Researcher: The target is the flagellar protein FliS from Paenibacillus: MDKFTIKFTLIYWLDITRLEGIYMSIQDYQLNYLKVRVETASPGELTLILYEEFCKKLMISKNLLSKGLVDEMRIQVFKAKDILNELIITLNMDYDISKNLYELYWYYNNRLANFLISKDVAILDEVLEFGQSMVDTWKLAIQSLKPGDSL

The starting design is a 93-residue minibinder: MRRRGEEGRSAFELLAARRRREKRGGEEEFRRAFEQVERRRRRLEADPDSPEAREAYERDAAIAERLLRFPELAEAIRADPDAPEERREILRR

Where does it sit?

Modeller: Its four helices lie against a mostly helical surface. Helix 1 meets the target around Val38, Leu50 and Glu86, helix 2 around Tyr95, Trp138 and Leu145, helix 3 around Leu104 and Met134, and helix 4 around Glu126 and Phe130. All structures and effects here are computed by comparing predicted interfaces, not measured. Mutations are always in the binder, and the contact partners we name belong to the target.

Researcher: The first round is F70W/R87I. Binder Phe70 rests against Leu104, Met134 and Thr137, while binder Arg87 hydrogen-bonds to Tyr107 and pairs with Glu126. What happens?

Modeller: Predicted affinity falls sharply. The variant cannot be placed reliably on the target, so there are no new contacts to show which mutation is responsible.

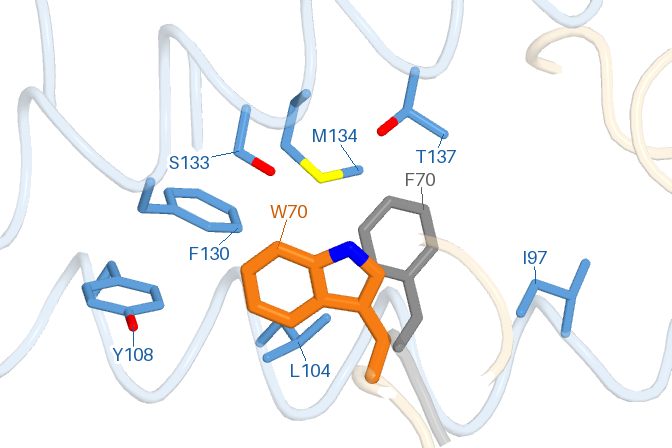
F70W near target Leu104, Met134 and Thr137, with the old side chain gray, the new one orange and target residues blue. Each close-up shows one of several predicted models, with close polar atoms joined by dashes; a bond that most other predictions lack is treated as absent in the text.

Researcher: What about Q36M/R78F? Gln36 in helix 2 hydrogen-bonds to the Ser144 backbone, and Arg78 in helix 3 forms a salt bridge with Glu103.

Modeller: The pair is predicted to be strongly deleterious. Met36 merely touches Ser144, and Phe78 finds no stable partner. Losing both polar links probably explains it.

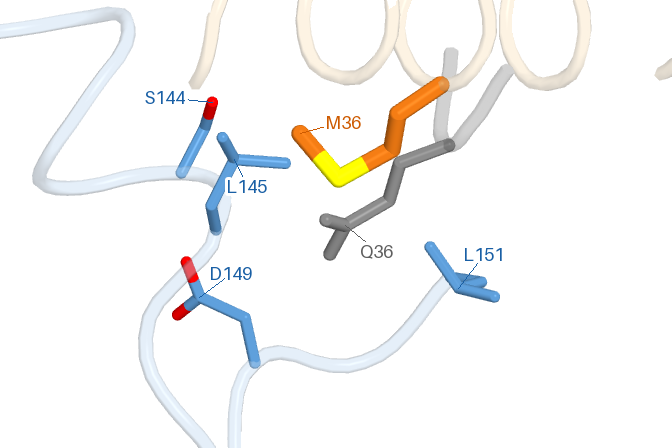
Q36M beside target Ser144 and Leu145.

Researcher: And E29I? Glu29 in helix 2 hydrogen-bonds to the Gly44 backbone and touches Leu145.

Modeller: Predicted affinity rises, making this the current lead. Ile29 nestles among Trp138, Ala141, Ile142 and Leu145. That nonpolar patch probably suits a hydrocarbon better than a carboxylate, which is costly to strip of water.

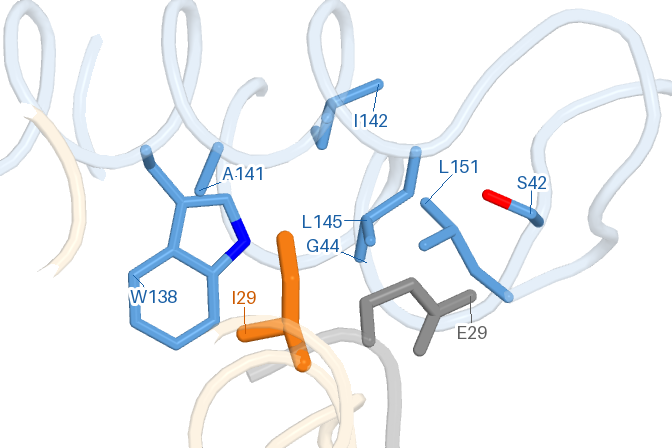
E29I among target Trp138, Ala141, Ile142 and Leu145.

Researcher: R69E/L73H changes helix 3, where Arg69 hydrogen-bonds to Ser133 and Thr137, and Leu73 contacts Leu104 and Phe130. How does it compare?

Modeller: It is predicted to bind far worse than the current lead. Glu69 loses both bonds, and His73 gives up Phe130 while hydrogen-bonding to Tyr108. The lost bonds and a polar ring in nonpolar surroundings may both contribute.

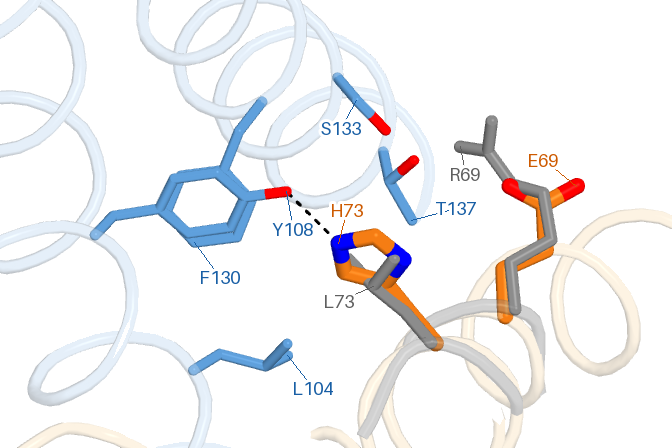
R69E/L73H with target Leu104, Tyr108, Phe130, Ser133 and Thr137.

Researcher: What does R9L/R88M do? Arg9, in a binder loop, has no lasting contact. Arg88 in helix 4 touches Glu126 and pairs with Glu129.

Modeller: It is predicted to improve binding, and both mutations join the current lead. Leu9 grazes Lys35, while Met88 lies against Glu126 and Glu129. The salt bridge appears dispensable, but the contacts don't clearly explain the gain.

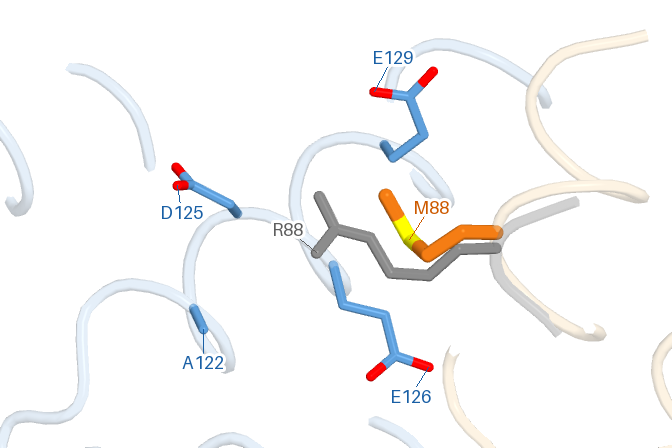
R88M beside target Glu126 and Glu129.

Researcher: Consider I29L/L91A. Binder Ile29 occupies its nonpolar patch, and binder Leu91 in helix 4 touches Glu129 and Phe130.

Modeller: The predicted effect is negative. Leu29 misses Ile142, and Ala91 loses Phe130, although its backbone bonds to Ser133. Looser packing at either position could be responsible.

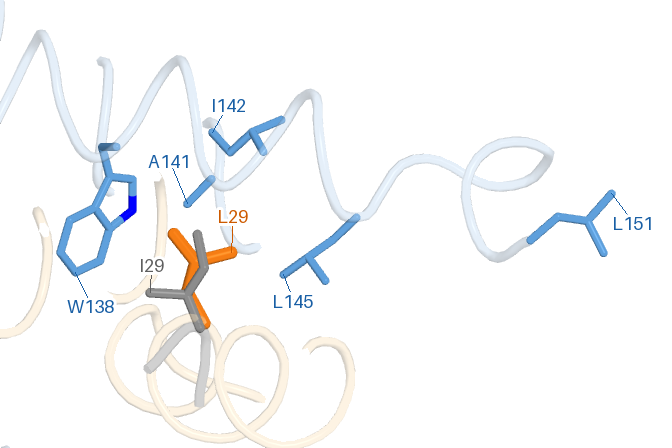
I29L with target Trp138, Ala141, Ile142 and Leu145.

Researcher: And A56L? Ala56 in helix 3 makes no persistent contact.

Modeller: It is predicted to be neutral and isn't kept. Leu56 also lacks a stable partner, so the extra bulk probably has little to act on.

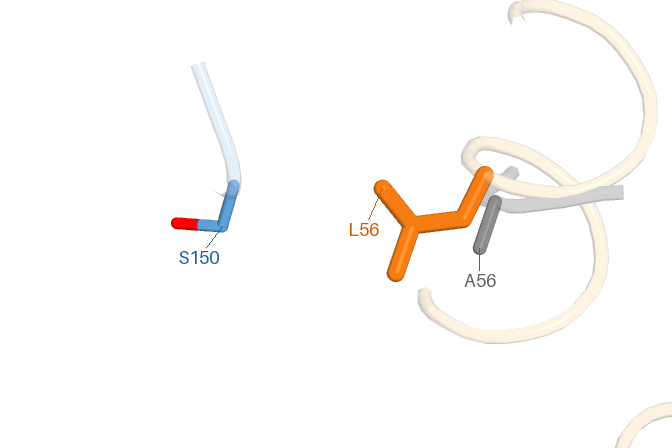
A56L with target Ser150.

Researcher: How does A11E/A74I fare? Ala11 in helix 1 touches Leu34, and Ala74 in helix 3 meets Asn100 and Leu104.

Modeller: Predicted affinity falls. Glu11 approaches the similarly charged Glu53. Ile74 adds Glu103, but nearby binder Phe70 slips off Ser133 and Thr137. Repulsion and crowding are both plausible causes.

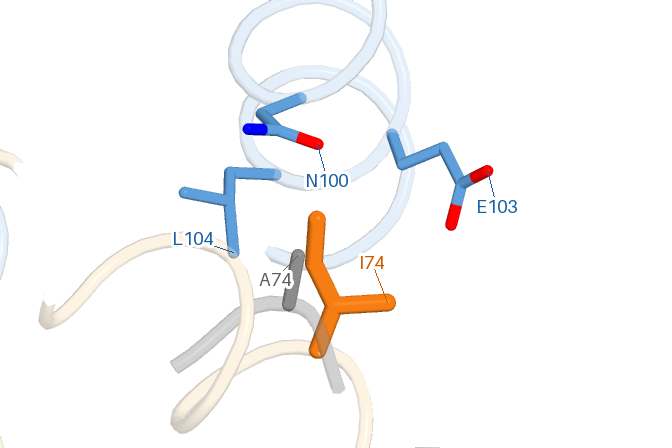
A74I beside target Asn100, Glu103 and Leu104.

Researcher: Next is A16M/Q36R. Ala16 in helix 1 touches Glu86, and binder Gln36 contacts Leu145 and the Ser144 backbone.

Modeller: Predicted affinity is essentially unchanged, so the current lead stays. Met16 adds Asp82 and Ile83, while binder Phe12 loses Asp82 and Glu86, perhaps an even trade. Arg36 keeps the backbone bond to Ser144, which methionine's side chain could not donate.

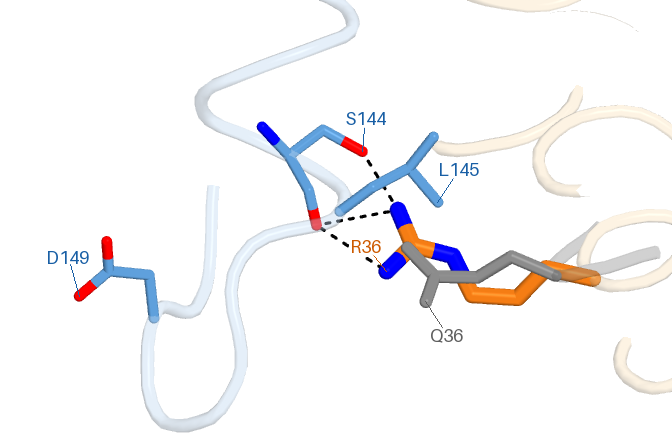
Q36R beside target Ser144 and Leu145.

Researcher: What about R24G/A56L? Arg24, in a binder loop, leans on Pro43, and binder Ala56 has no regular partner.

Modeller: This is predicted to be beneficial and becomes the current lead. Gly24 brushes Thr90, Asn92 and Tyr95, and Leu56 now reaches Leu151. Since A56L alone was neutral, R24G seems to matter, by itself or together with the leucine. Glycine's flexibility may let the loop settle differently.

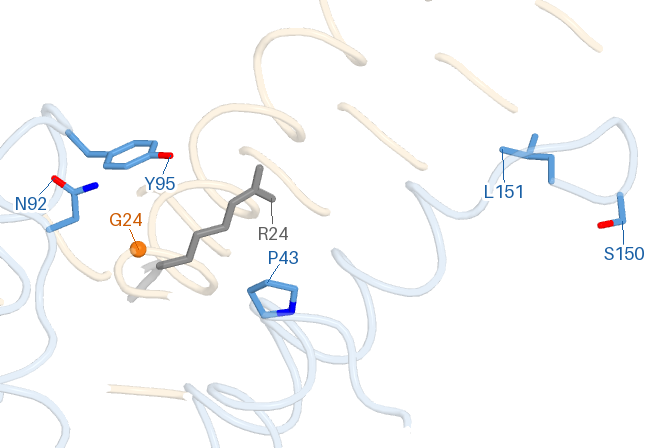
R24G with target Pro43, Asn92 and Tyr95.

Researcher: Take R32Y/L73F. Arg32 in helix 2 hydrogen-bonds to the Leu145 backbone, and binder Leu73 sits among Leu104, Tyr108 and Phe130.

Modeller: The predicted effect is strongly negative. The binder shifts, Tyr32 loses its hold, and Phe73 meets Ile97, Asn100 and Leu101 instead. As with histidine, a ring may fit leucine's place poorly, though neither appears without a second mutation.

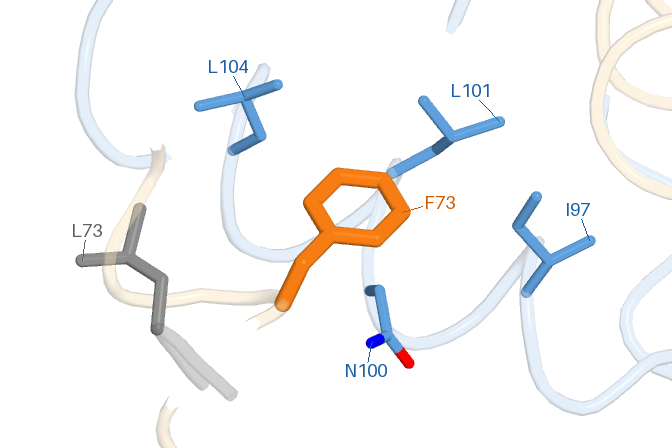
L73F with target Ile97, Asn100, Leu101 and Leu104, the old binder laid onto the new pose.

Researcher: And I29R/A79S? Binder Ile29 touches Gly44 and the patch around Trp138, while Ala79 in helix 3 has no consistent contact.

Modeller: The variant is predicted to bind worse. Arg29 retains Trp138 and Leu145 but loses Gly44, Ala141 and Ile142, and Ser79 remains unengaged. Returning a charge to this patch is the likelier cause.

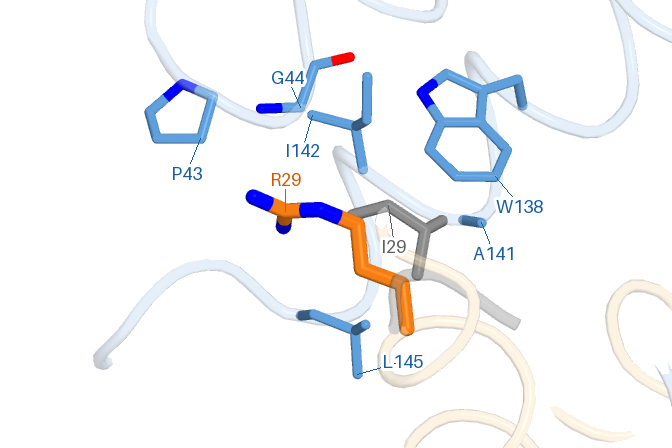
I29R among target Gly44, Trp138, Ala141, Ile142 and Leu145.

Researcher: What happens with R18V/R59V? Arg18 in helix 1 hydrogen-bonds to the backbones of Val38 and Ala41. Arg59 in helix 3 touches Ser144.

Modeller: They are predicted to impair binding. Val18 contacts Leu46, Leu50 and Thr90, other helix 1 contacts rearrange, and Val59 leaves Ser144. Valine's side chain cannot hydrogen-bond, so helix 1 may lose an anchor.

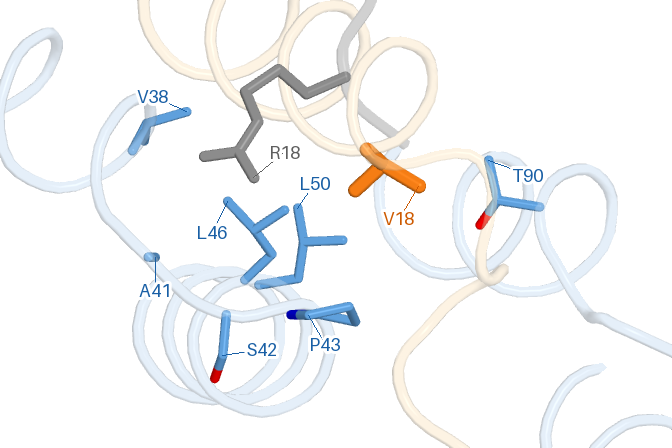
R18V with target Val38, Ala41, Leu46, Leu50 and Thr90.

Researcher: R18L/L91W replaces that same Arg18 along with binder Leu91, which rests on Glu129 and Phe130. The result?

Modeller: Predicted affinity falls steeply. Leu18 touches Val38 and Leu46 without the backbone bonds. Trp91 trades Phe130 for Ser133, and binder Arg69 loses its bonds to Ser133 and Thr137. Polar anchoring thus seems to suffer in two places.

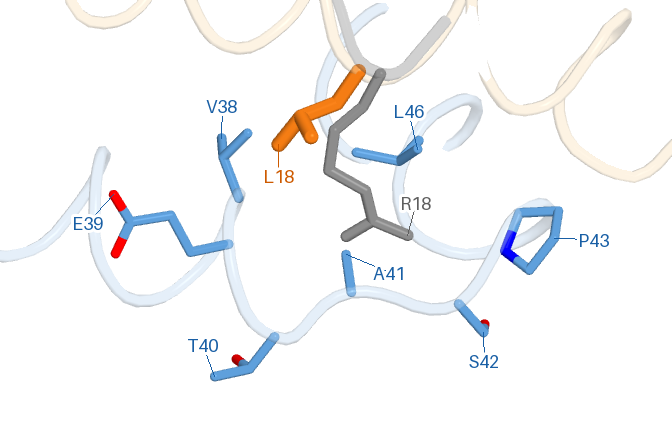
R18L beside target Val38, Ala41 and Leu46.

Researcher: How about R20L/E27Q? Arg20 in helix 1 pairs with Glu86. Glu27 in helix 2 bonds to the Asn92 backbone and touches target Leu91, Tyr95 and Ile97.

Modeller: This round is predicted to be severely deleterious. Gln27 keeps the Asn92 bond, but the binder shifts, placing Leu20 against Pro43, Leu46, Thr47 and Thr90. The lost salt bridge may have helped position helix 1.

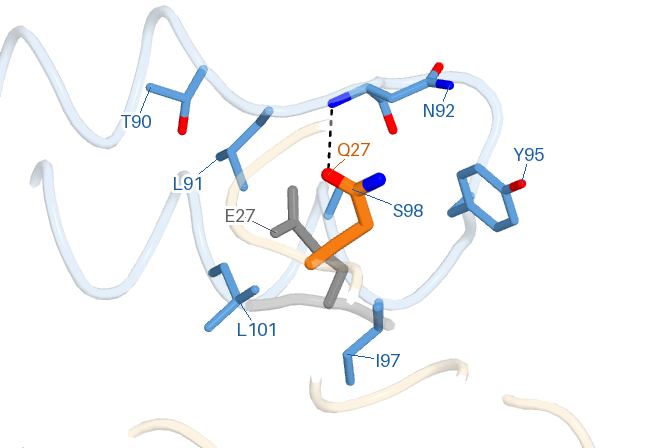
E27Q with target Asn92, Tyr95 and Ile97.

Researcher: And E22V/F70T? Glu22, in a binder loop, touches Pro43. Binder Phe70 contacts Leu104, Ser133, Met134, Thr137 and Trp138.

Modeller: It is predicted to bind much worse. Val22 adds Leu46, but Thr70 retains only Met134, and binder Arg69 loses its hydrogen bonds. Threonine is probably too small to fill the ring's space.

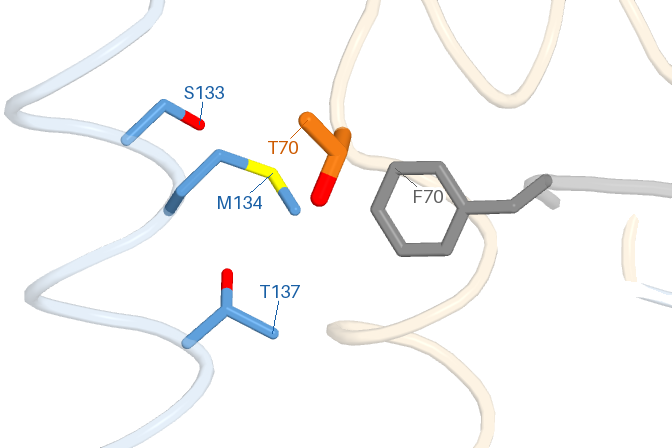
F70T with target Ser133, Met134 and Thr137, the old binder laid onto the new pose.

Researcher: Which design comes out best overall?

Modeller: The one carrying R9L/R24G/E29I/A56L/R88M, which has a confidently modelled interface and is predicted to bind far better than the start: MRRRGEEGLSAFELLAARRRREKGGGEEIFRRAFEQVERRRRRLEADPDSPEARELYERDAAIAERLLRFPELAEAIRADPDAPEERMEILRR

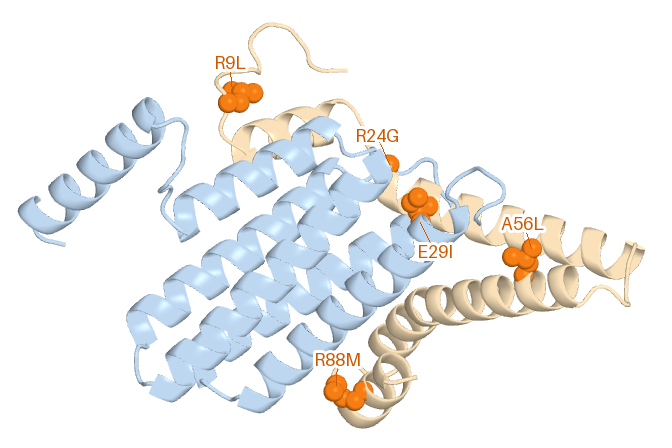
The final complex, with the target pale blue, the binder pale orange and side chains that differ from the start as orange spheres.

Researcher: So what does this target want from a binder?

Modeller: The predictions favor well-fitted nonpolar side chains flanked by polar anchors. The clearest case is isoleucine at binder position 29, against target Trp138, Ala141, Ile142 and Leu145. They also favor keeping binder Phe70, Leu73 and Leu91 on the target surface formed by Leu104, Phe130 and Met134.

For anchors, they favor binder Arg18, Arg32 and a hydrogen-bond donor at 36, all reaching the target backbone, plus Arg69 for target Ser133 and Thr137, and Arg20 and Arg78 for salt bridges. Binder Gly24 with Leu56, and Leu9 with Met88, are favored as pairs.

They disfavor charge at binder position 29, acid near target Glu53, marked changes of size or shape at binder positions 70, 73 and 91, and nonpolar replacements for the anchors. Apart from E29I, these preferences rest on paired mutations, so each position's share remains an inference.